# Mutating a minibinder against a DUF4352 domain-containing protein

The site on this target, a DUF4352 domain-containing protein from a Gammaproteobacteria bacterium, posed a problem of mixed chemistry. It combined a largely hydrophobic N-terminal helix with strands and loops where aromatic and aliphatic side chains lay among charged ones. A small helical binder had to cover nonpolar surface without burying charges that lacked partners.

Target sequence: MSRHTMYLIVALSLLSACAIAPKPGNALPAIDIKGIRDLADGPFLLDFLAIKGGTEDRVVLEFETGAPAQRLSRVVLKIHVNNLDEGGETGVIDIYAFTGDGKANAEDFDAGQRIAQVEAPANGAVRVDVTEVFLAAMEAGEKFIGLRLSTATGDRYFFGPIANLPDPTLRKRYGD

Starting binder, 80 residues: HKKEVEALIEGGKADPFAHSVIGALLRNGEKISVKDAEEAIDFAKEMLKETKKKRTKSLSKDAIEIAEITLKKQKKKEAQ

The predicted pose of the binder on its target:
């Protein structure tokens, strides 16, 4: 590839990545999101969001817990994902929950307990009910909840602006 | 757009070219020709060979892998 062609690709890519923003409604955006990759000298932060088994890429999200628990009826993690058609079989996304501190850190690479395991499309969206763990965090008086995405499969899944997708978000529902 | 790219590079983004190849392939893969995918592979292999940084090597390997997937898809598409 010529250097001219590569500079054009770089410019187009950076513009596209900056243009995508989630549209709020009942959406609760993360206050911090990071991709994390594990190498032999320890985990480090990525500039994009991906999960992959084998090379052990993971995504960590931090959310504020906010409003009193008795008014929330449902909290759903909405994930838009692109697998790049790397696999022909159904992929799996594991979701872990942990006590957050408001910051997605490289040390969160192994954080938490698994709360769900969901099938992931090659390209599309999935919804994961996280009401129980969100309310538990609120009842414990925690200001933040951390969620970590990973996969045991060798397939790679991309999220957020790198893939022209919205970031993963929480959707809150109040009332009865 | 050149100023925005230069600002990101100067802002300490470690590997703007490898990251940008990944992004371009993800966003434009259906539109990238076989020739462009082969050039992306060659570029990423050159970065992999020349860099001493573990993080750049890791990103360059990603760029190669994604470009090879893209190339395979484009070859299938052009054969149909």
């Amino acid at each position: 590839m010529s250097r001219h062609t590569m500079y054009l690709i770089v410019a187009l890519s950076l513009l596209s990545a900056c243009a995508i923003a989630p549209k709020p409604g009942n959406a609760l955006p993360a206050i911090d999101i990071k991709g994390i990759r594990d190498l032999a000298d320890g985990p480090f932060l990525l500039d994009f969001l991906a999960i992959k088994g084998g090379t052990e890429d993971r995504v960590v999200l931090e959310f504020e817990t906010g409003a009193p628990a008795q008014r929330l009826s449902r909290v759903v993690l909405k994930i838009h994902v692109n697998n790049l058609d790397e696999g022909g079989e159904t992929g799996v996304i594991d979701i872990y929950a942990f006590t957050g501190d408001g910051k997605a850190n490289a040390e969160d690479f192994d954080a938490g307990q698994r709360i769900a395991q969901v099938e992931a499309p090659a390209n599309g969206a999935v919804r994961v009910d996280v009401t129980e763990v969100f309310l538990a965090a609120m009842e414990a008086g925690e200001k933040f909840i951390g969620l970590r995405l990973s996969t045991a499969t060798g397939d790679r899944y991309f999220f957020g602006p790198i893939a022209n997708l919205p970031d993963p978000t929480l959707r809150k529902r109040y009332g009865d | 757009h050149k100023k925005e790219v230069e600002a990101l590079i100067e802002g300490g983004k470690a590997d703007p070219f490898a990251h940008s190849v990944i992004g371009a392939l993800l966003r434009n893969g259906e539109k990238i020709s076989v020739k462009d995918a082969e050039e992306a592979i060659d570029f990423a292999k050159e970065m992999l060979k020349e860099t001493k940084k573990k993080r750049t090597k890791s990103l360059s390997k990603d760029a190669i892998e994604i470009a090879e997937i893209t190339l395979k898809k484009q070859k299938k598409k052009e054969a149909q």

All structures and effects described here came from computation, and none was measured at the bench. Each mutant was made from the running best and compared with it, beginning with the starting binder.

## 1. R27F/E65K

The R27F/E65K mutant ranked worse than the starting binder. Binder Arg27, in helix 2, had hydrogen-bonded to the backbone of target Ser13, Pro161 and Ile162, while binder Glu65, in helix 4, had formed a salt bridge with target Arg156. A phenyl ring cannot donate those bonds, and lysine would face arginine with a like charge. Either change could have been responsible, and the mutant could not be placed reliably on the target.

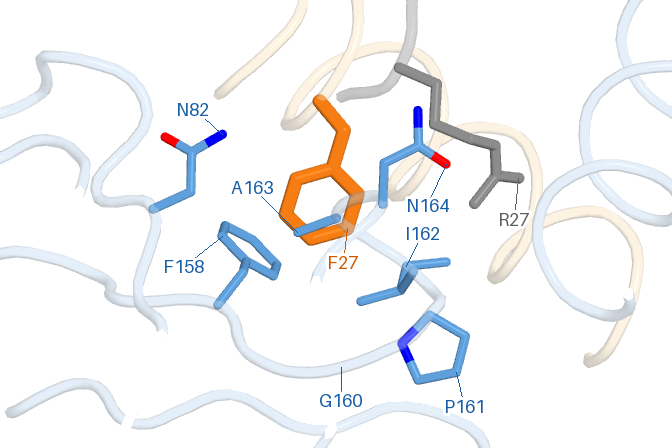
R27F laid onto the earlier pose near target Phe158, Pro161, Ile162 and Asn164, with the old side chain gray, the new one orange and target residues blue. Throughout, dashed lines are the polar contacts of just the one model drawn; some don't hold up in repeat predictions, and the text doesn't count them.

## 2. F43Y

With F43Y, computed binding went down. Binder Phe43, in helix 3, had rested against target Met6. Tyrosine adds only a hydroxyl, which may have been costly to bury beside a nonpolar side chain, but the modelled complex was too uncertain to confirm this.

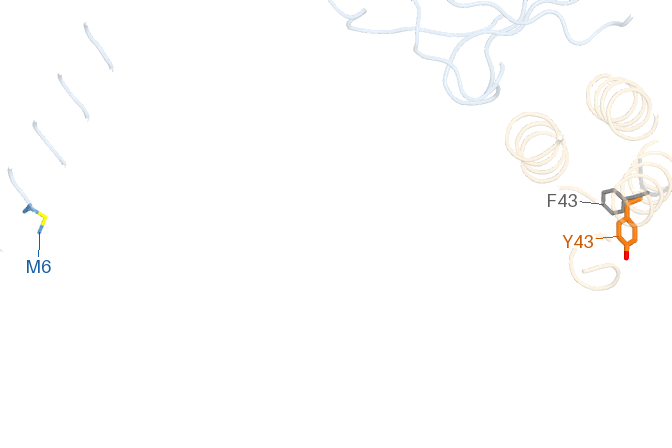
F43Y beside target Met6.

## 3. K13Y/S58Q

K13Y/S58Q was predicted to bind far more weakly. Binder Lys13, in helix 2, had made no lasting target contact, whereas Ser58, in helix 4, had hydrogen-bonded to target Arg37 through both backbone and side chain. Glutamine may have been too long for that close arrangement. No dependable binding mode emerged, however, and a contribution from the new tyrosine could not be excluded.

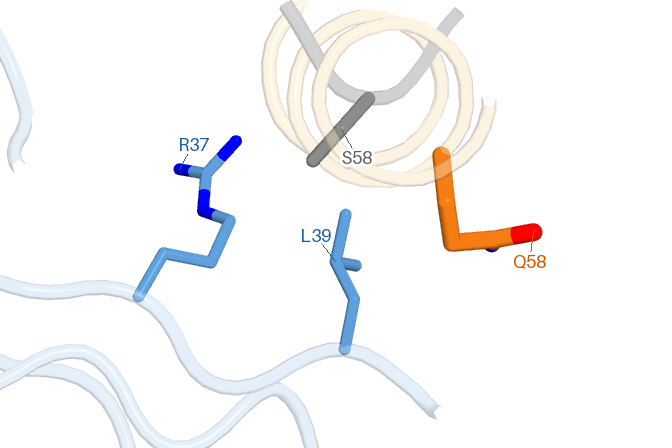
S58Q laid onto the earlier pose, with target Arg37 and Leu39.

## 4. A24N

A24N left computed binding about unchanged. Binder Ala24, in helix 2, had touched target Ile9, and the more polar asparagine found no regular partner. The binder shifted, and its Lys73 lost a hydrogen bond to the backbone of target Leu84. Those contacts seemed dispensable in the shifted pose, but the mutation offered no gain and was not kept.

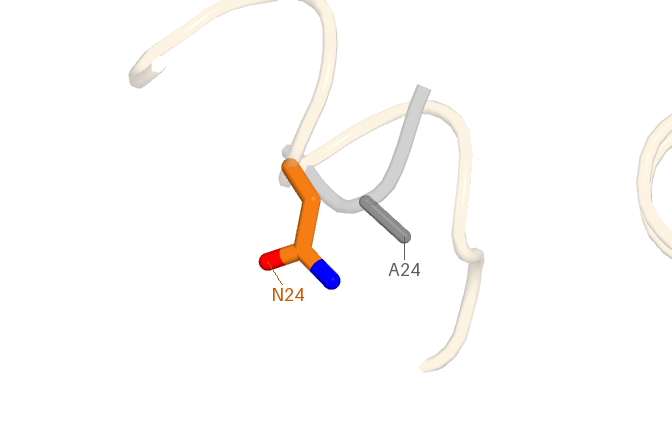
A24N with the old binder laid onto the new pose, where no target residue was close enough to draw.

## 5. S20H/E65S

The pair S20H/E65S underperformed badly in silico. Binder Ser20, in helix 2, had only grazed target Ile9 and Ser13, and a histidine ring might have crowded that spot. Serine at binder position 65 removed the charge that had paired with target Arg156. The mutant's position on the target was uncertain, and the two effects could not be separated.

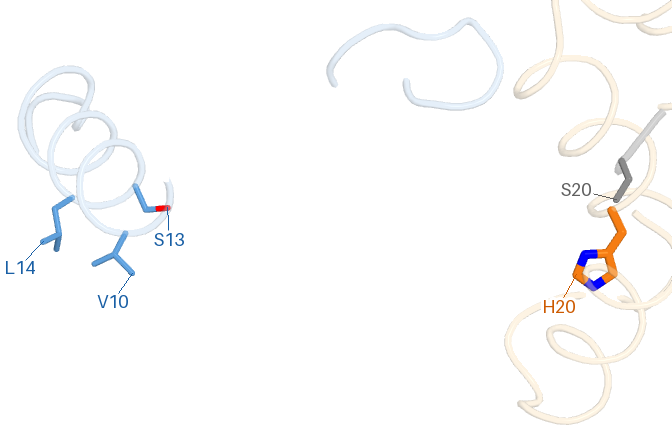
S20H near target Val10, Ser13 and Leu14.

## 6. E65D

On its own, E65D ranked far worse. Aspartate kept the negative charge of binder Glu65 but was shorter by a methylene, and the model no longer settled on a convincing complex. The salt bridge to target Arg156 probably required reach as well as charge. That reading also fitted the lysine and serine mutants, although both had carried another mutation.

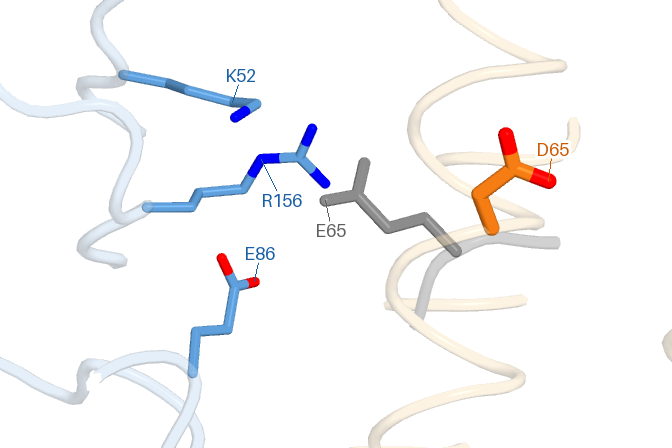
E65D laid onto the earlier pose, with target Lys52, Glu86 and Arg156.

## 7. S58D/D62R

Computed binding fell steeply with S58D/D62R. Binder Asp62, in helix 4, had formed salt bridges with target Arg37 and Arg156, so arginine here would put a positive charge beside both. Aspartate at binder position 58 might in principle have paired with target Arg37, but it replaced a compact hydrogen-bonding serine. The charge reversal was the likelier cause, though it was not tested alone and no trustworthy structure was obtained.

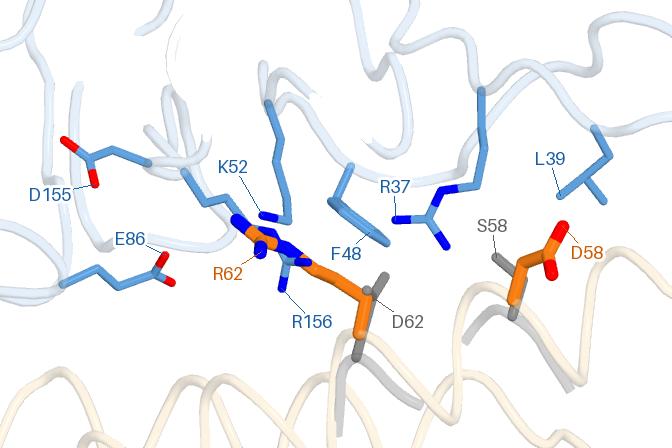
S58D/D62R laid onto the earlier pose, with target residues including Arg37, Phe48, Asp155 and Arg156.

## 8. L26F

L26F was expected to hurt binding severely. Binder Leu26, in helix 2, had nestled against target Leu84, Phe158 and Ile162. Phenylalanine is also hydrophobic, but its larger, flat ring may have fitted this patch less well than branched leucine. With the mutant's placement in doubt, that remained an inference.

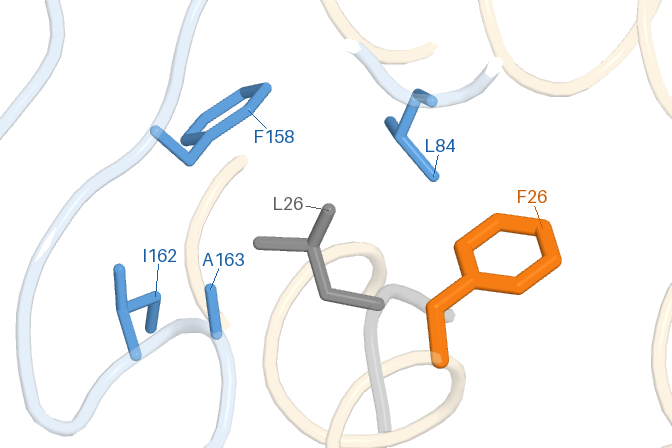
L26F laid onto the earlier pose, with target Leu84, Phe158, Ile162 and Ala163.

## 9. A40I

A40I was predicted to bind much more tightly and became the running best. Binder Ala40, in helix 3, had made no persistent contact, whereas isoleucine reached target Ile9 on the N-terminal helix. The pose shifted, and binder His1 and Glu4 gained hydrogen bonds to the backbone of target Met1, with His1 also lying against that residue.

In exchange, binder Leu26 lost its packing with target Ile162, binder Arg27 lost its hydrogen bond to that residue's backbone, and the salt bridge between binder Lys54 and target Asp41 disappeared. The new hydrophobic contact and the repositioning apparently outweighed these losses.

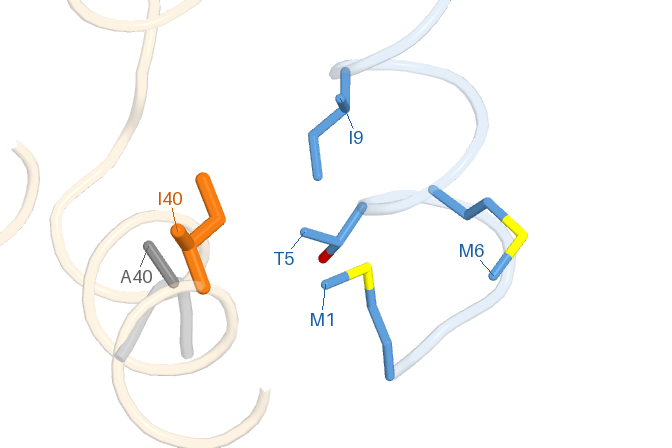
A40I with target Met1, Thr5, Met6 and Ile9.

## 10. G23N/N28Y

Added to A40I, G23N/N28Y outperformed the running best in silico and replaced it. Both mutations lay in helix 2. Binder Gly23 had scarcely reached target Ile162, and asparagine now packed against it. Binder Asn28 had touched target Leu12 and hydrogen-bonded to its backbone. Tyrosine gave up that bond but spread across target Leu12, Leu15 and Ser16.

Binder Phe17 also gained contact with target Ile9, and binder Leu26 regained target Ile162, while binder Lys31 left target Leu12. Fuller coverage of nonpolar surface plausibly explained the gain, but neither mutation could be credited alone.

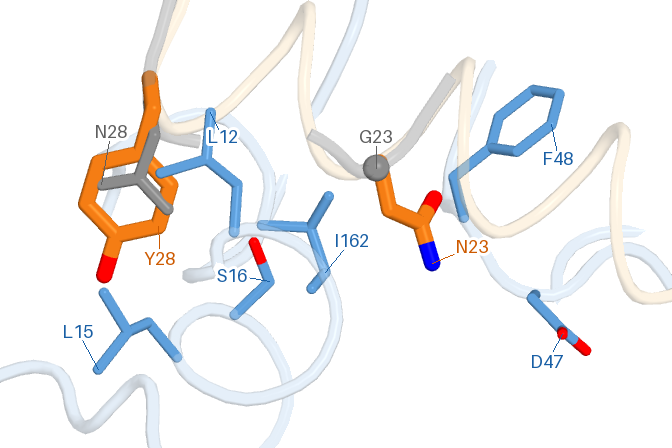
G23N/N28Y with target Leu12, Leu15, Ser16, Asp47, Phe48 and Ile162.

## 11. D36E/A67G

The D36E/A67G mutant ranked about level with the running best and was not adopted. Binder Asp36, in helix 3, had hydrogen-bonded to target His4 and Thr5 and packed against Thr5 and Leu8. Glutamate retained only the bond to His4. Binder position 67, in helix 4, had no stable contact as either alanine or glycine. Elsewhere, binder Asn23 gained a hydrogen bond to the backbone of target Asp47, and binder Ile32 lost target Leu12. The changes may have roughly cancelled.

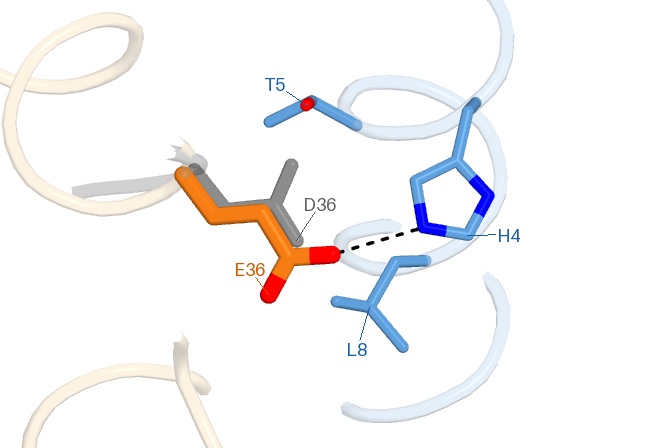
D36E with target His4, Thr5 and Leu8.

## 12. L26M/K73Y

L26M/K73Y sent computed binding sharply down. Binder Leu26 had contacted target Phe48, Phe158 and Ile162. Methionine kept Ile162, added a backbone hydrogen bond with it and reached target Leu49, but left both aromatic rings. Tyrosine at binder position 73, in helix 4, traded lysine's bond to the backbone of target Leu84 for contact with target Ala163.

Binder Ile22 and Asn23 picked up target Asp47, and Asn23 bonded to target Ser16, but binder His19 lost its hold on target Asp47 and Phe48. As with L26F, the result suggested that leucine's shape mattered, although K73Y could have shared the blame.

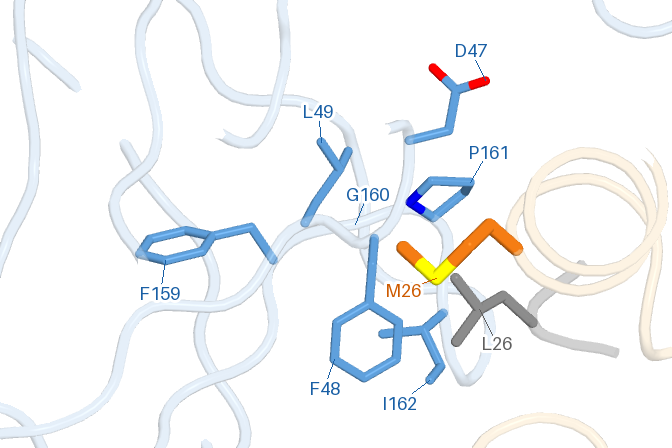
L26M with target residues including Phe48, Leu49, Pro161 and Ile162.

## 13. D36F

D36F underperformed in silico. The ring touched target Met6, but the hydrogen bonds from binder Asp36 to target His4 and Thr5 were gone. Binder His1 and Glu4 also released target Met1, with Glu4 meeting target Arg3 instead. Since glutamate had been tolerated in a double mutant, this polar end of the target helix seemed to prefer a hydrogen-bonding partner to hydrophobic bulk.

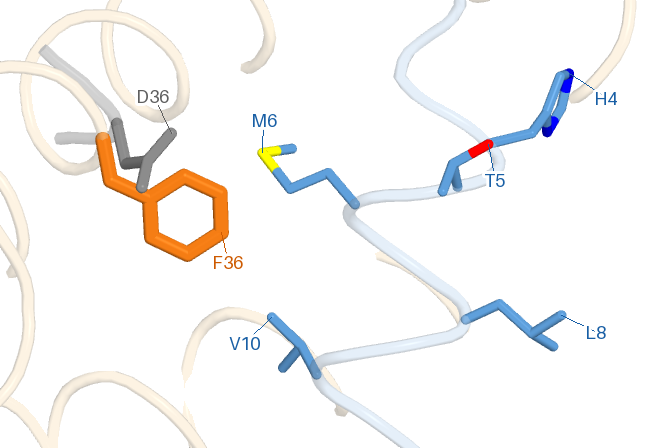
D36F with target His4, Thr5, Met6, Leu8 and Val10.

## 14. I66Q

The I66Q mutant ranked far below the running best. Binder Ile66, in helix 4, had sat against target Leu84 and Phe158, whereas glutamine only brushed Phe158. Binder Arg27 also lost packing with target Ile162 and Asn164, and binder Ser58 lost its backbone hydrogen bond to target Arg37. A polar amide probably suited this hydrophobic patch poorly and loosened the surrounding interface.

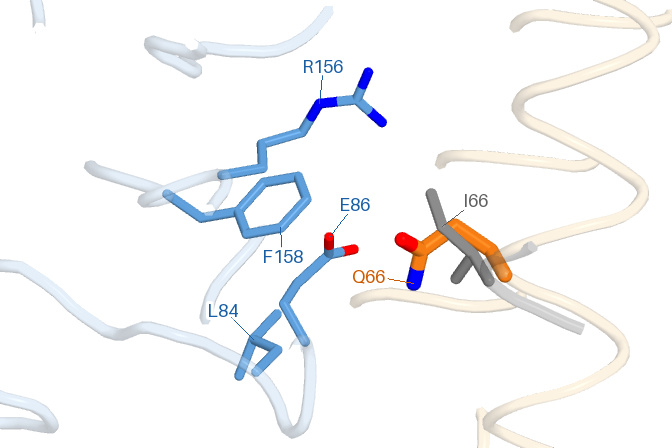
I66Q with target Leu84, Glu86, Arg156 and Phe158.

## 15. L59Y

With L59Y, the binder was predicted to bind much more weakly. Binder Leu59, in helix 4, had made only glancing contact with target Arg37, Leu46 and Phe48, and tyrosine reached target Phe44 instead. Binder His19 gained a hydrogen bond to target Asp47 but lost its bond to that residue's backbone and its packing with target Leu46. Binder Phe17 lost target Ile9. The larger ring may have displaced helix 2 from better contacts.

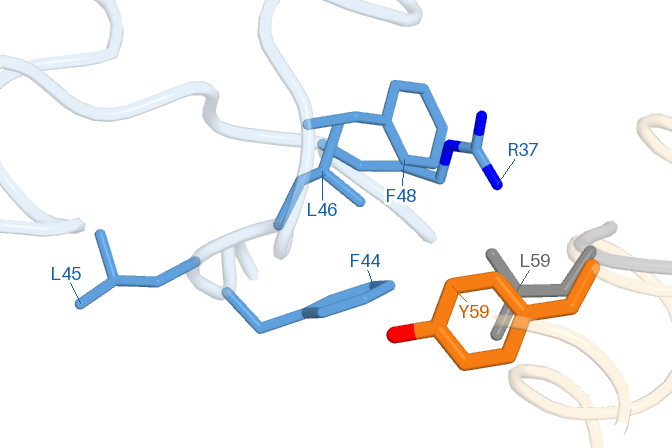
L59Y with target Arg37, Phe44, Leu45, Leu46 and Phe48.

## The resulting design

The best design overall was G23N/N28Y/A40I. It ranked far better than the starting binder, and its interface was predicted with confidence.

Final sequence: HKKEVEALIEGGKADPFAHSVINALLRYGEKISVKDAEEIIDFAKEMLKETKKKRTKSLSKDAIEIAEITLKKQKKKEAQ

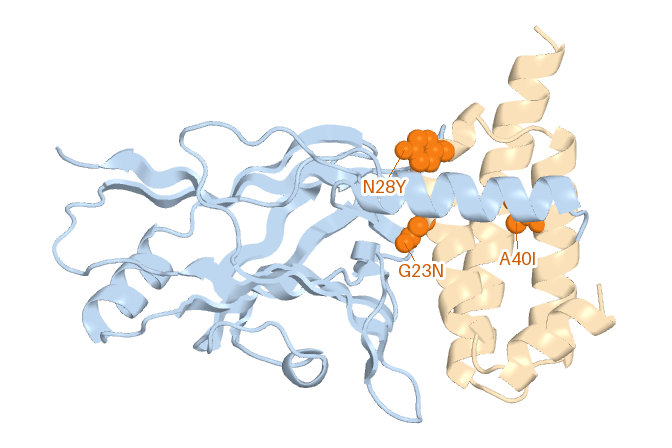
The whole final complex, with the target pale blue, the binder pale orange and side chains that differ from the start as orange spheres.

## What this target wants from a binder

The predictions favored nonpolar coverage of the target's N-terminal helix. The clearest case was binder Ile40 against target Ile9. Binder Tyr28 along target Leu12 and Leu15 was favored together with Asn23 against target Ile162. Near the start of that helix, the models preferred phenylalanine to tyrosine at binder position 43, and an acidic hydrogen-bond acceptor at position 36 facing target His4 and Thr5.

On the patch formed by target Phe48, Leu84, Phe158 and Ile162, they favored branched aliphatic side chains, namely binder Leu26 and Ile66. Beside it, target Arg37 and Arg156 were best met by binder Ser58, Asp62 and the full length of Glu65, while binder Arg27 bonded to the target loop from Pro161 to Asn164. Of these polar residues, only Glu65 was tested alone.

The predictions argued against aromatic rings at binder positions 26, 36 and 59, a polar amide at 66, a shorter acid at 65 and, less directly, positive charge facing the target's arginines.